The target is the hemerythrin HHE cation binding region from Nitrospira moscoviensis, a small helical domain. The chemical problem it poses is one of mixed surfaces. Along one helix the target displays a run of acids, E72, D75, E76, E79 and E80. Close by lies an oily patch made by V83, M86 and L87 with A103, V107 and M111, and around that patch sit the basic residues K104 and K106, more acids and two histidines, H82 and H114. A binder must satisfy charge and bury grease within one footprint.

Target sequence: MDEGMEMETENPIEMLKEDHQAVQDLFSRFEEADNRSRQRIADEALMMLEIHAKLEEDVVYPAIREGVGDDEMIDEALEEHHVATMLIKELHKMKPKDERYAAKFKVLSEMVRHHIEEEENETFPQAEKADIDWSEVGREATKMREKLMRKMGGGQQRKKAA

The starting design is an 81-residue minibinder that meets this site with two helices and the loop between them.

Starting design: QADAREEIRELEEEVREMLAAIGPDDEFGIAFLEVLLRVLEERDSRDFKNFRAFRRPVRRALRIIQSVLASERGSSSASSS

In silico complex, binder last:
Amino acid sequence: MDEGMEMETENPIEMLKEDHQAVQDLFSRFEEADNRSRQRIADEALMMLEIHAKLEEDVVYPAIREGVGDDEMIDEALEEHHVATMLIKELHKMKPKDERYAAKFKVLSEMVRHHIEEEENETFPQAEKADIDWSEVGREATKMREKLMRKMGGGQQRKKAA
Amino acid sequence: QADAREEIRELEEEVREMLAAIGPDDEFGIAFLEVLLRVLEERDSRDFKNFRAFRRPVRRALRIIQSVLASERGSSSASSS
Repeated sequence: MDEGMEMETENPIEMLKEDHQAVQDLFSRFEEADNRSRQRIADEALMMLEIHAKLEEDVVYPAIREGVGDDEMIDEALEEHHVATMLIKELHKMKPKDERYAAKFKVLSEMVRHHIEEEENETFPQAEKADIDWSEVGREATKMREKLMRKMGGGQQRKKAA
Repeated sequence: QADAREEIRELEEEVREMLAAIGPDDEFGIAFLEVLLRVLEERDSRDFKNFRAFRRPVRRALRIIQSVLASERGSSSASSS
């Protein structure tokens, strides 16, 4: 009866921390990868960052802003998201073998690492002390992630089988 | 408002000076400075209500740039770091 899926657990902070670890692993793998692998690693990282940022912006940050009452904290995080989003858009416009692709990806990775540190050392701890209904936020975040994964994976062009 | 505008302008000037001084082969430094300049230009104080929330991320980005550039120049024995 235990259907494997560790249940739709409901703590969005843990879900977000898992995303942080996965993206940082991709950053490390990009540093070690040769040119043939770099494009795929970067594309996966960009997609994970886009989904992660959307979950925070649409579900988690509004709950934290309301529960903590510190608008500046969330506005600061949103400015960091804006910069990351600009970089992601630029990387999407570049050619896979562009020499500046790796440099720009490294810029993104450094900014994301610092953003993650700020969240895990300051934003999330403050949010965990606030009176927030984490079960409800977690359900909303899980539903949003499933929707985004379907849109990004199924809405594109399903492509090619070879 | 005038204070925010002056601070953004000073940061833009600093970034432009760094871009003018950086070597053309330093791809990472150029990419980082170009991103930062675009962020500063986009966040002109005319259209920006929450300059206070903007300041800290920008100063952090500057520190990241300075740290990375210093590491790449490596003082002595620069062959290992």

Binder helix 2 carries F28, A31, F32, V35 and V39 toward the oily patch. Binder helix 3 brings R56 and R60 to the acids, with A53 and P57 between them. Everything below, structures and outcomes alike, is computed by a prediction model and has not been tested in the laboratory.

Each mutant is compared with the working design, meaning the best design so far, and replaces it only if predicted to bind better.

## A31L

The first mutant changes A31, on binder helix 2, to leucine. Binding after A31L is predicted to be weaker, so the starting design remains the working design. A31 rests against the target's A103. L31 still touches A103 and also reaches the target's R100 and K104, so contact is gained while predicted affinity falls. A likely reason is size: a small residue facing a small residue leaves little room for a larger side chain.

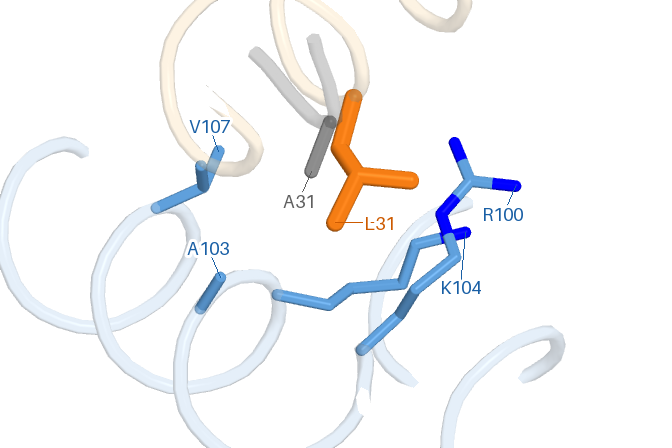
A31L beside target residues R100, A103, K104 and V107, with the old side chain in gray, the new one in orange and the target in blue. In every panel, a dashed line is a polar contact in that particular model; the text follows the consensus of the predictions, so the two can differ.

## R56K

This mutant changes R56, on binder helix 3, to lysine. Following R56K, the binder is predicted to bind the target about as strongly as before, and the working design is unchanged. R56 forms salt bridges with the target's E76 and E118; K56 forms one with the target's E72 instead. Both side chains are positively charged, and in a region so rich in acids either can probably find a partner.

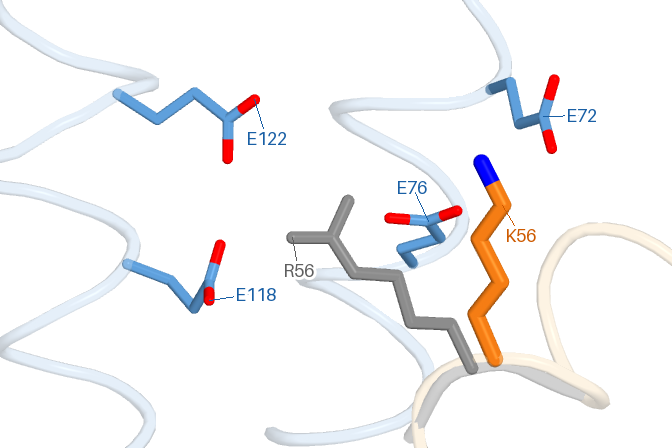
R56K with target residues E72, E76, E118 and E122.

## V58Q

Here V58, on binder helix 3, becomes glutamine. Engineered into the working design, V58Q is predicted to tighten binding to the target by a large margin, and it is carried forward. V58 has no lasting contact with the target, whereas Q58 lightly touches the target's E79 and V83. Elsewhere, the binder's R60 gains a salt bridge with the target's E76. A polar side chain probably suits this acidic edge better than an oily one, though such modest contacts do not fully account for so large a gain.

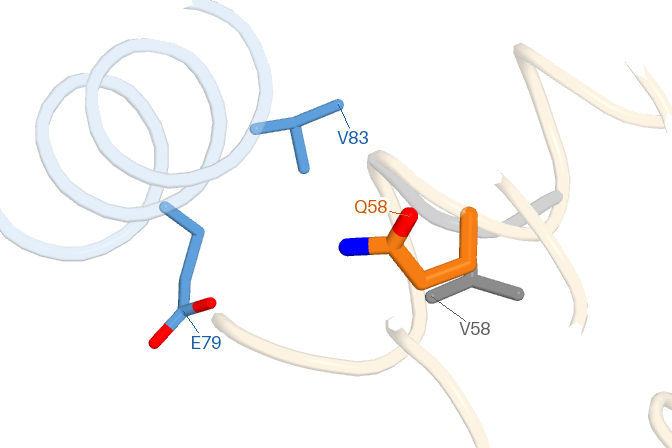
V58Q with target residues E79 and V83.

## I64L

The next mutant changes I64, farther along binder helix 3, to leucine. I64L is predicted to have almost no effect on binding, and the working design stays as it is. Both side chains rest on the target's H114. In the loop region, the binder's R43 takes over from R46 as the salt-bridge partner of the target's E79. Isoleucine and leucine are equally oily and the same size, which fits the even result.

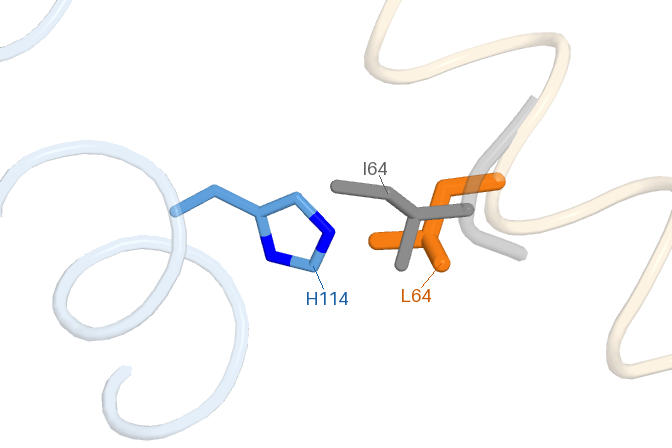
I64L with target residue H114.

## V35F

This mutant places phenylalanine at V35, in the middle of binder helix 2. Variant V35F is predicted to be strongly affinity-lowering, and it is set aside. V35 sits against the target's L87. F35 covers more of the oily patch, touching V83, M86, L87 and E90 of the target. Meanwhile the binder's R38 loses its contact with the target's M86, and R52 loses a salt bridge with the target's E72. The larger ring may gain its own contacts at its neighbors' expense.

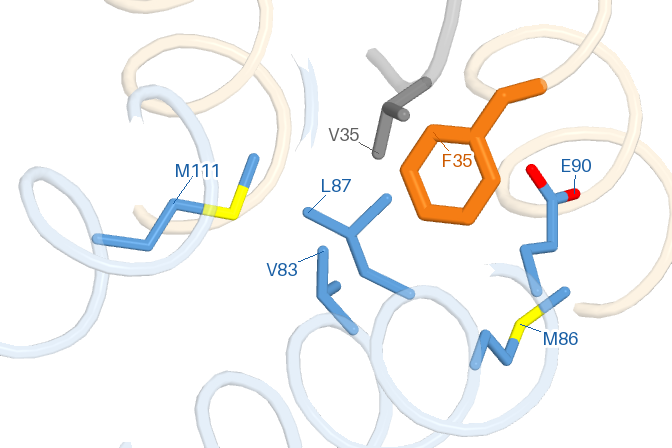
V35F with target residues V83, M86, L87, E90 and M111.

## Q58I

The working design's Q58 is now changed to isoleucine. It is the Q58I mutant whose binding is assessed here, and that binding is predicted to be far weaker than that of the working design, which is kept. Q58's light touch on the target's E79 and V83 disappears, and I58 finds no lasting contact. R43 again replaces R46 at the target's E79, but the same exchange accompanied the neutral I64L, so it is an unlikely cause. Like the original valine, isoleucine offers this edge no polar group.

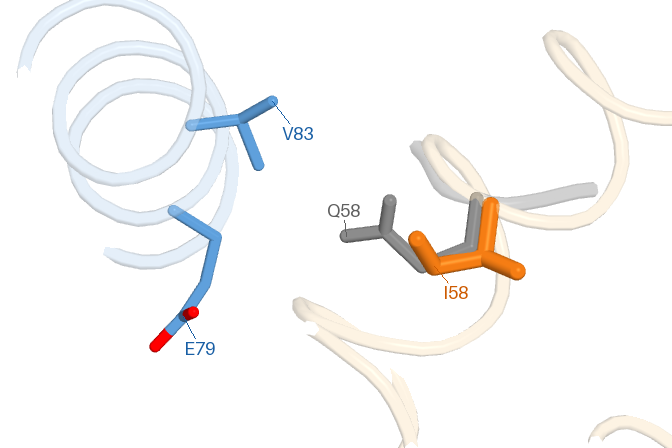
Q58I with target residues E79 and V83.

## F54H

This mutant changes F54, near the start of binder helix 3, to histidine. Binding after F54H is predicted to be much weaker, and the change is not kept. F54 lies against the target's E79. For H54 the model settles on no reliable arrangement of the two proteins, so its contacts cannot be read. Histidine is also a ring, but a smaller and more polar one, and it may not replace the bulk and oiliness of phenylalanine.

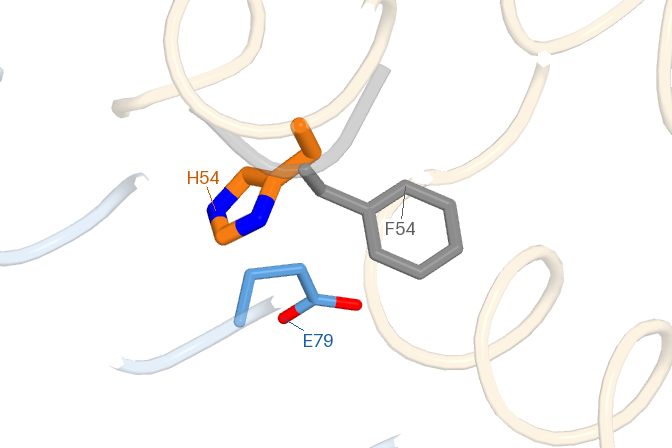
F54H with target residue E79.

## F28I

Attention returns to binder helix 2, where F28 becomes isoleucine. Following F28I, the binder is predicted to bind the target more weakly, and the working design stands. F28 spans K106, V107 and E110 of the target. I28 keeps K106, picks up A103 and loses the other two. The binder's E42 also loses its contact with the target's H82. Isoleucine is oily but smaller than phenylalanine, and probably cannot cover the same stretch.

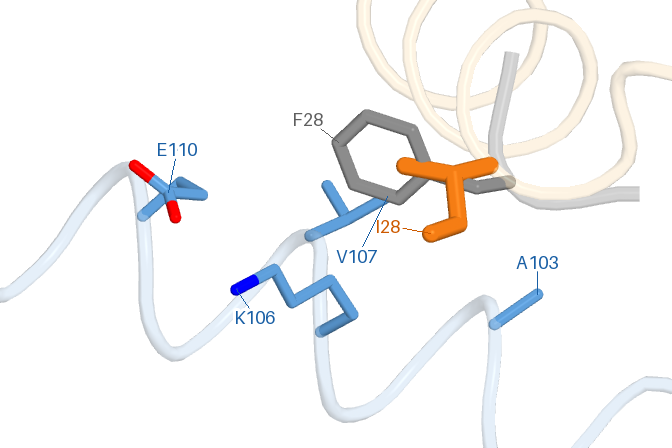
F28I with target residues A103, K106, V107 and E110.

## F28L

The same position now receives leucine. Engineered into the working design, F28L is predicted to loosen binding to the target, and it is not adopted. L28 gives up all three of F28's contacts for the target's R100 and A103. The surroundings shift too: the binder's E27 leaves the like-charged E99 of the target and forms a salt bridge with R100, F32 trades the target's M111 for L87 and A103, and V35 loses L87. Even with E27 better placed, the missing aromatic bulk appears to cost more.

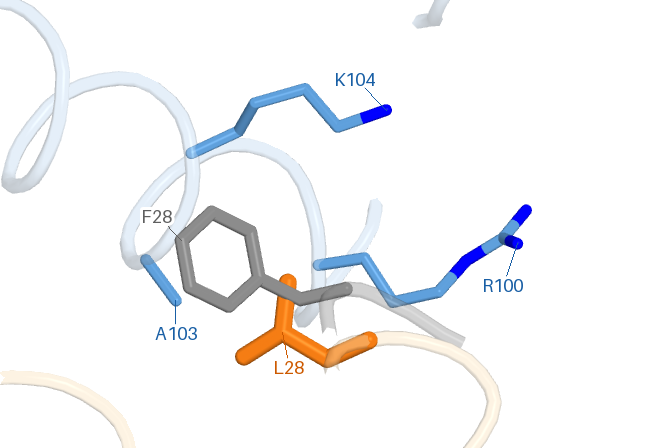
F28L with target residues R100, A103 and K104, the old binder laid onto the new pose.

## F48L

This mutant changes F48, in the binder's loop, to leucine. F48L is predicted to have little or no effect on binding, so the working design does not change. F48 only grazes the target's E79, and L48 has no lasting contact at all. Several polar contacts rearrange: the binder's E34 pairs with the target's R100, R43 with E79, and N50 hydrogen-bonds to D75, while R46 loses E79 and R60 loses E76. With so little contact at stake, and with gains and losses elsewhere, an even result is reasonable.

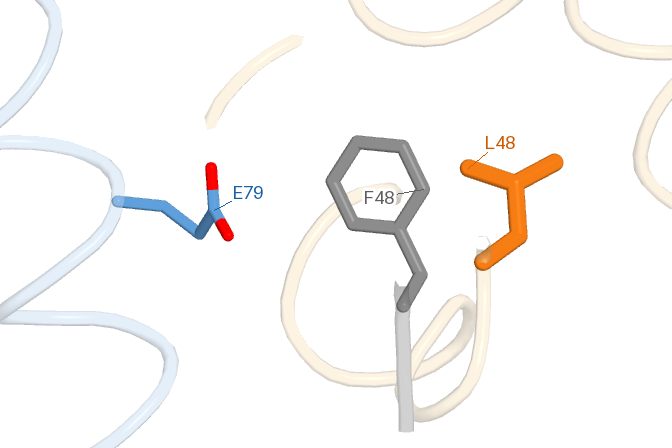
F48L with target residue E79.

## R56W

R56 is tested again, this time as tryptophan. Variant R56W is predicted to be strongly affinity-lowering, and it is rejected. In the working design R56 both touches the target's E76 and forms a salt bridge with it. W56 still lies against E76, but the salt bridge is gone, and the binder's E42 no longer touches the target's H82. Lysine kept the positive charge here without a predicted loss; tryptophan removes it, which is the likeliest reason for the decline.

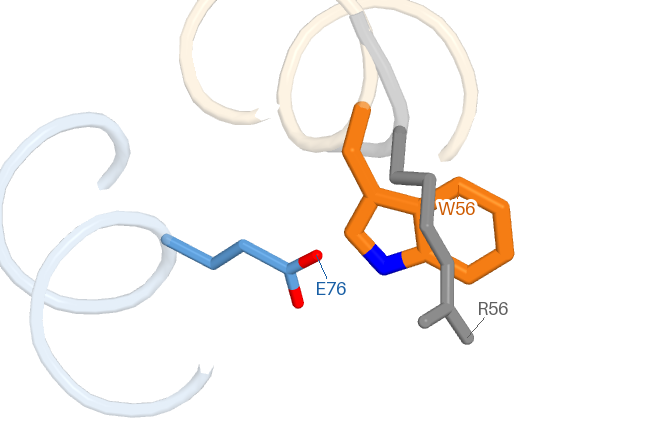
R56W with target residue E76.

## F54N

Position 54 now takes asparagine. It is the F54N mutant whose binding is assessed here, and that binding is predicted to be far weaker than that of the working design, which is retained. F54's contact with the target's E79 has no readable replacement, because the model again gives no trustworthy placement. Asparagine is small and polar, so it shares with histidine the loss of a large, oily ring.

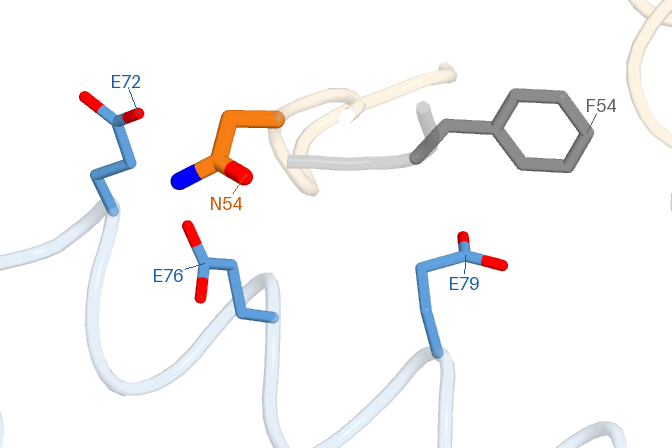
F54N with target residues E72, E76 and E79, the mutant laid onto the earlier design's pose.

## F32I

This mutant changes F32, on binder helix 2, to isoleucine. Binding after F32I is predicted to be weaker, and the change is dropped. F32 sits on V107 and M111 of the target. I32 keeps V107 and adds L87 and K104, but loses M111. Its neighbor F28 moves from the target's K106 and V107 to R100 and K104, V35 gains E90, and E27 moves away from E99. The smaller side chain may fill the oily patch less well, leaving F28 to shift off V107.

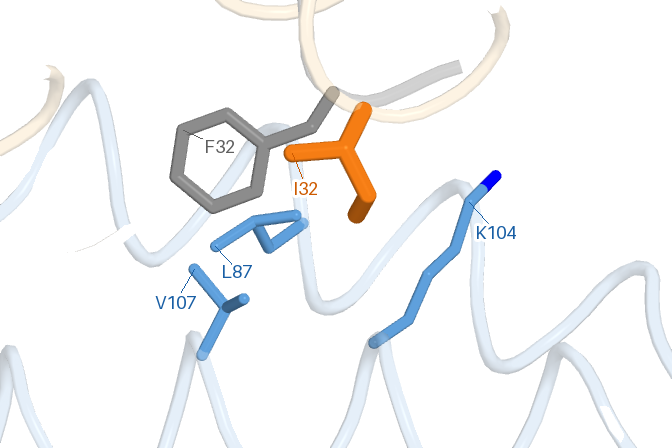
F32I with target residues L87, K104 and V107, the old binder laid onto the new pose.

## V39L

Here V39, toward the end of binder helix 2, becomes leucine. Following V39L, the binder is predicted to bind the target much more weakly, and the working design is kept. Both side chains touch the target's V83 and M86, so the direct contacts do not explain the drop. The changes lie nearby: the binder's E42 loses the target's H82, F54 loses E79, and R43 gains a salt bridge with E79. Leucine's extra size may disturb these neighbors.

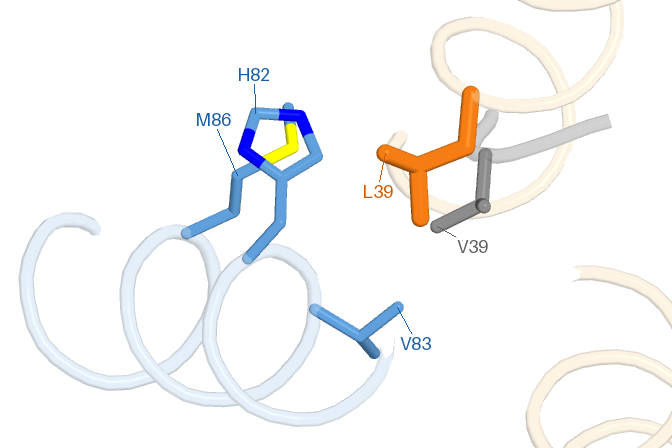
V39L with target residues H82, V83 and M86.

## P57V

This mutant changes P57, on binder helix 3, to valine. Engineered into the working design, P57V is predicted to tighten binding to the target clearly, and it joins V58Q in a new working design. P57 touches the target's E76 and E80; V57 keeps both and adds E79. The binder's N50 now hydrogen-bonds to the target's E72 and D75 and rests on D75, while E42 loses its contact with H82. The new polar contacts to acids probably help, though how much each contributes is unknown.

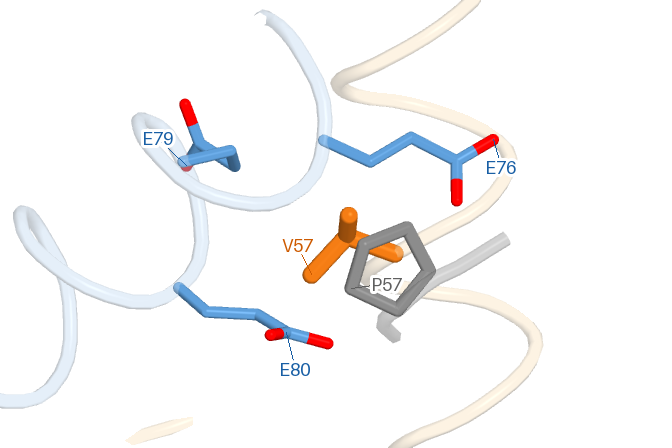
P57V with target residues E76, E79 and E80.

## A53Y

A53, at the start of binder helix 3, becomes tyrosine. A53Y is predicted to weaken binding greatly, so the working design is unchanged. A53 touches D75 and E76 of the target, and Y53 adds E72. The binder's R60 gains a hydrogen bond to the target's H114, and R38 moves away from the like-charged K104. Against this, N50 loses its hydrogen bond to E72, and R46 loses its contact with H82. The bulky ring probably crowds a place that suits a small residue.

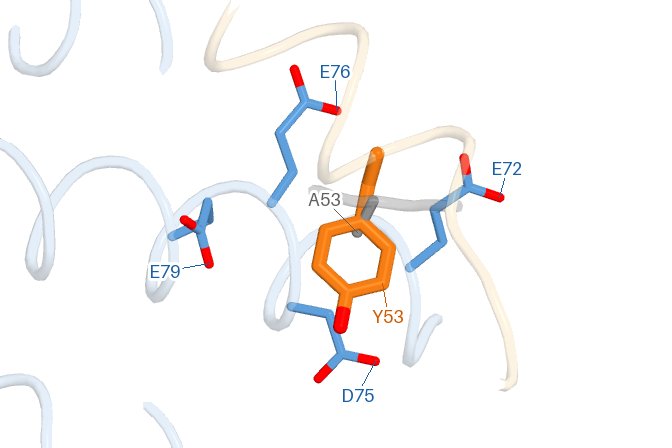
A53Y with target residues E72, D75, E76 and E79.

## F28V

F28 is changed once more, to valine. Variant F28V is predicted to be strongly affinity-lowering, and it is not carried forward. V28 touches the target's A103 and K106, the same pair reached by isoleucine, and misses V107 and E110. Valine is smaller still, which may be why its predicted loss is larger than isoleucine's.

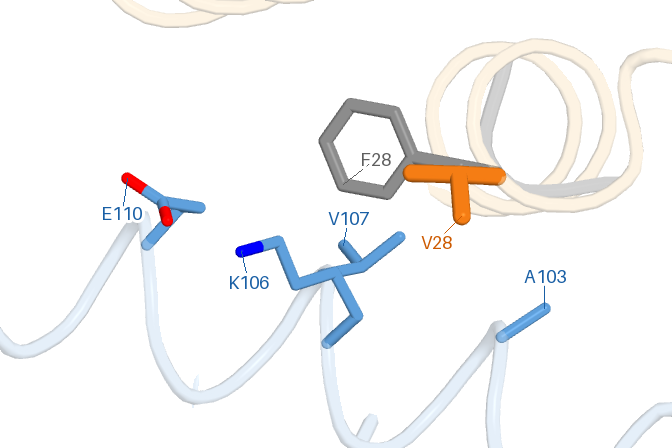
F28V with target residues A103, K106, V107 and E110.

## The final design

The best design overall is the start with two changes, V58Q and P57V. It is predicted to bind far better than the starting design, through a confidently modelled interface.

Final design: QADAREEIRELEEEVREMLAAIGPDDEFGIAFLEVLLRVLEERDSRDFKNFRAFRRVQRRALRIIQSVLASERGSSSASSS

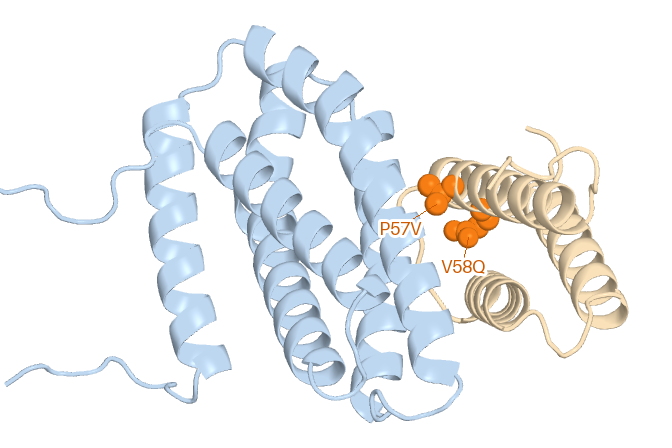
The whole final complex, with the target in pale blue, the binder in pale orange and the changed side chains, V58Q and P57V, as orange spheres.

## What this target wants from a binder

Facing the oily patch, the predictions favor a binder helix with phenylalanine at 28 and 32. Isoleucine, leucine and valine all fall short at 28, as does isoleucine at 32. Around them the fit is tight: alanine is favored over leucine at 31, and valine over phenylalanine at 35 and over leucine at 39.

Facing the acids, position 56 should stay positively charged, since lysine holds its ground and tryptophan does not. Position 58 favors polar glutamine over valine or isoleucine, and position 57 favors valine over proline. F54 is worth keeping, as neither histidine nor asparagine replaces it, and position 53 favors alanine over tyrosine. Positions 48 and 64 tolerate leucine.

The main things to avoid are extra bulk where the binder sits close, smaller side chains in place of the key phenylalanines, and the loss of positive charge at 56. More contact is not in itself better: A31L, V35F and A53Y all touch more of the target at the changed position, and all are predicted to bind worse.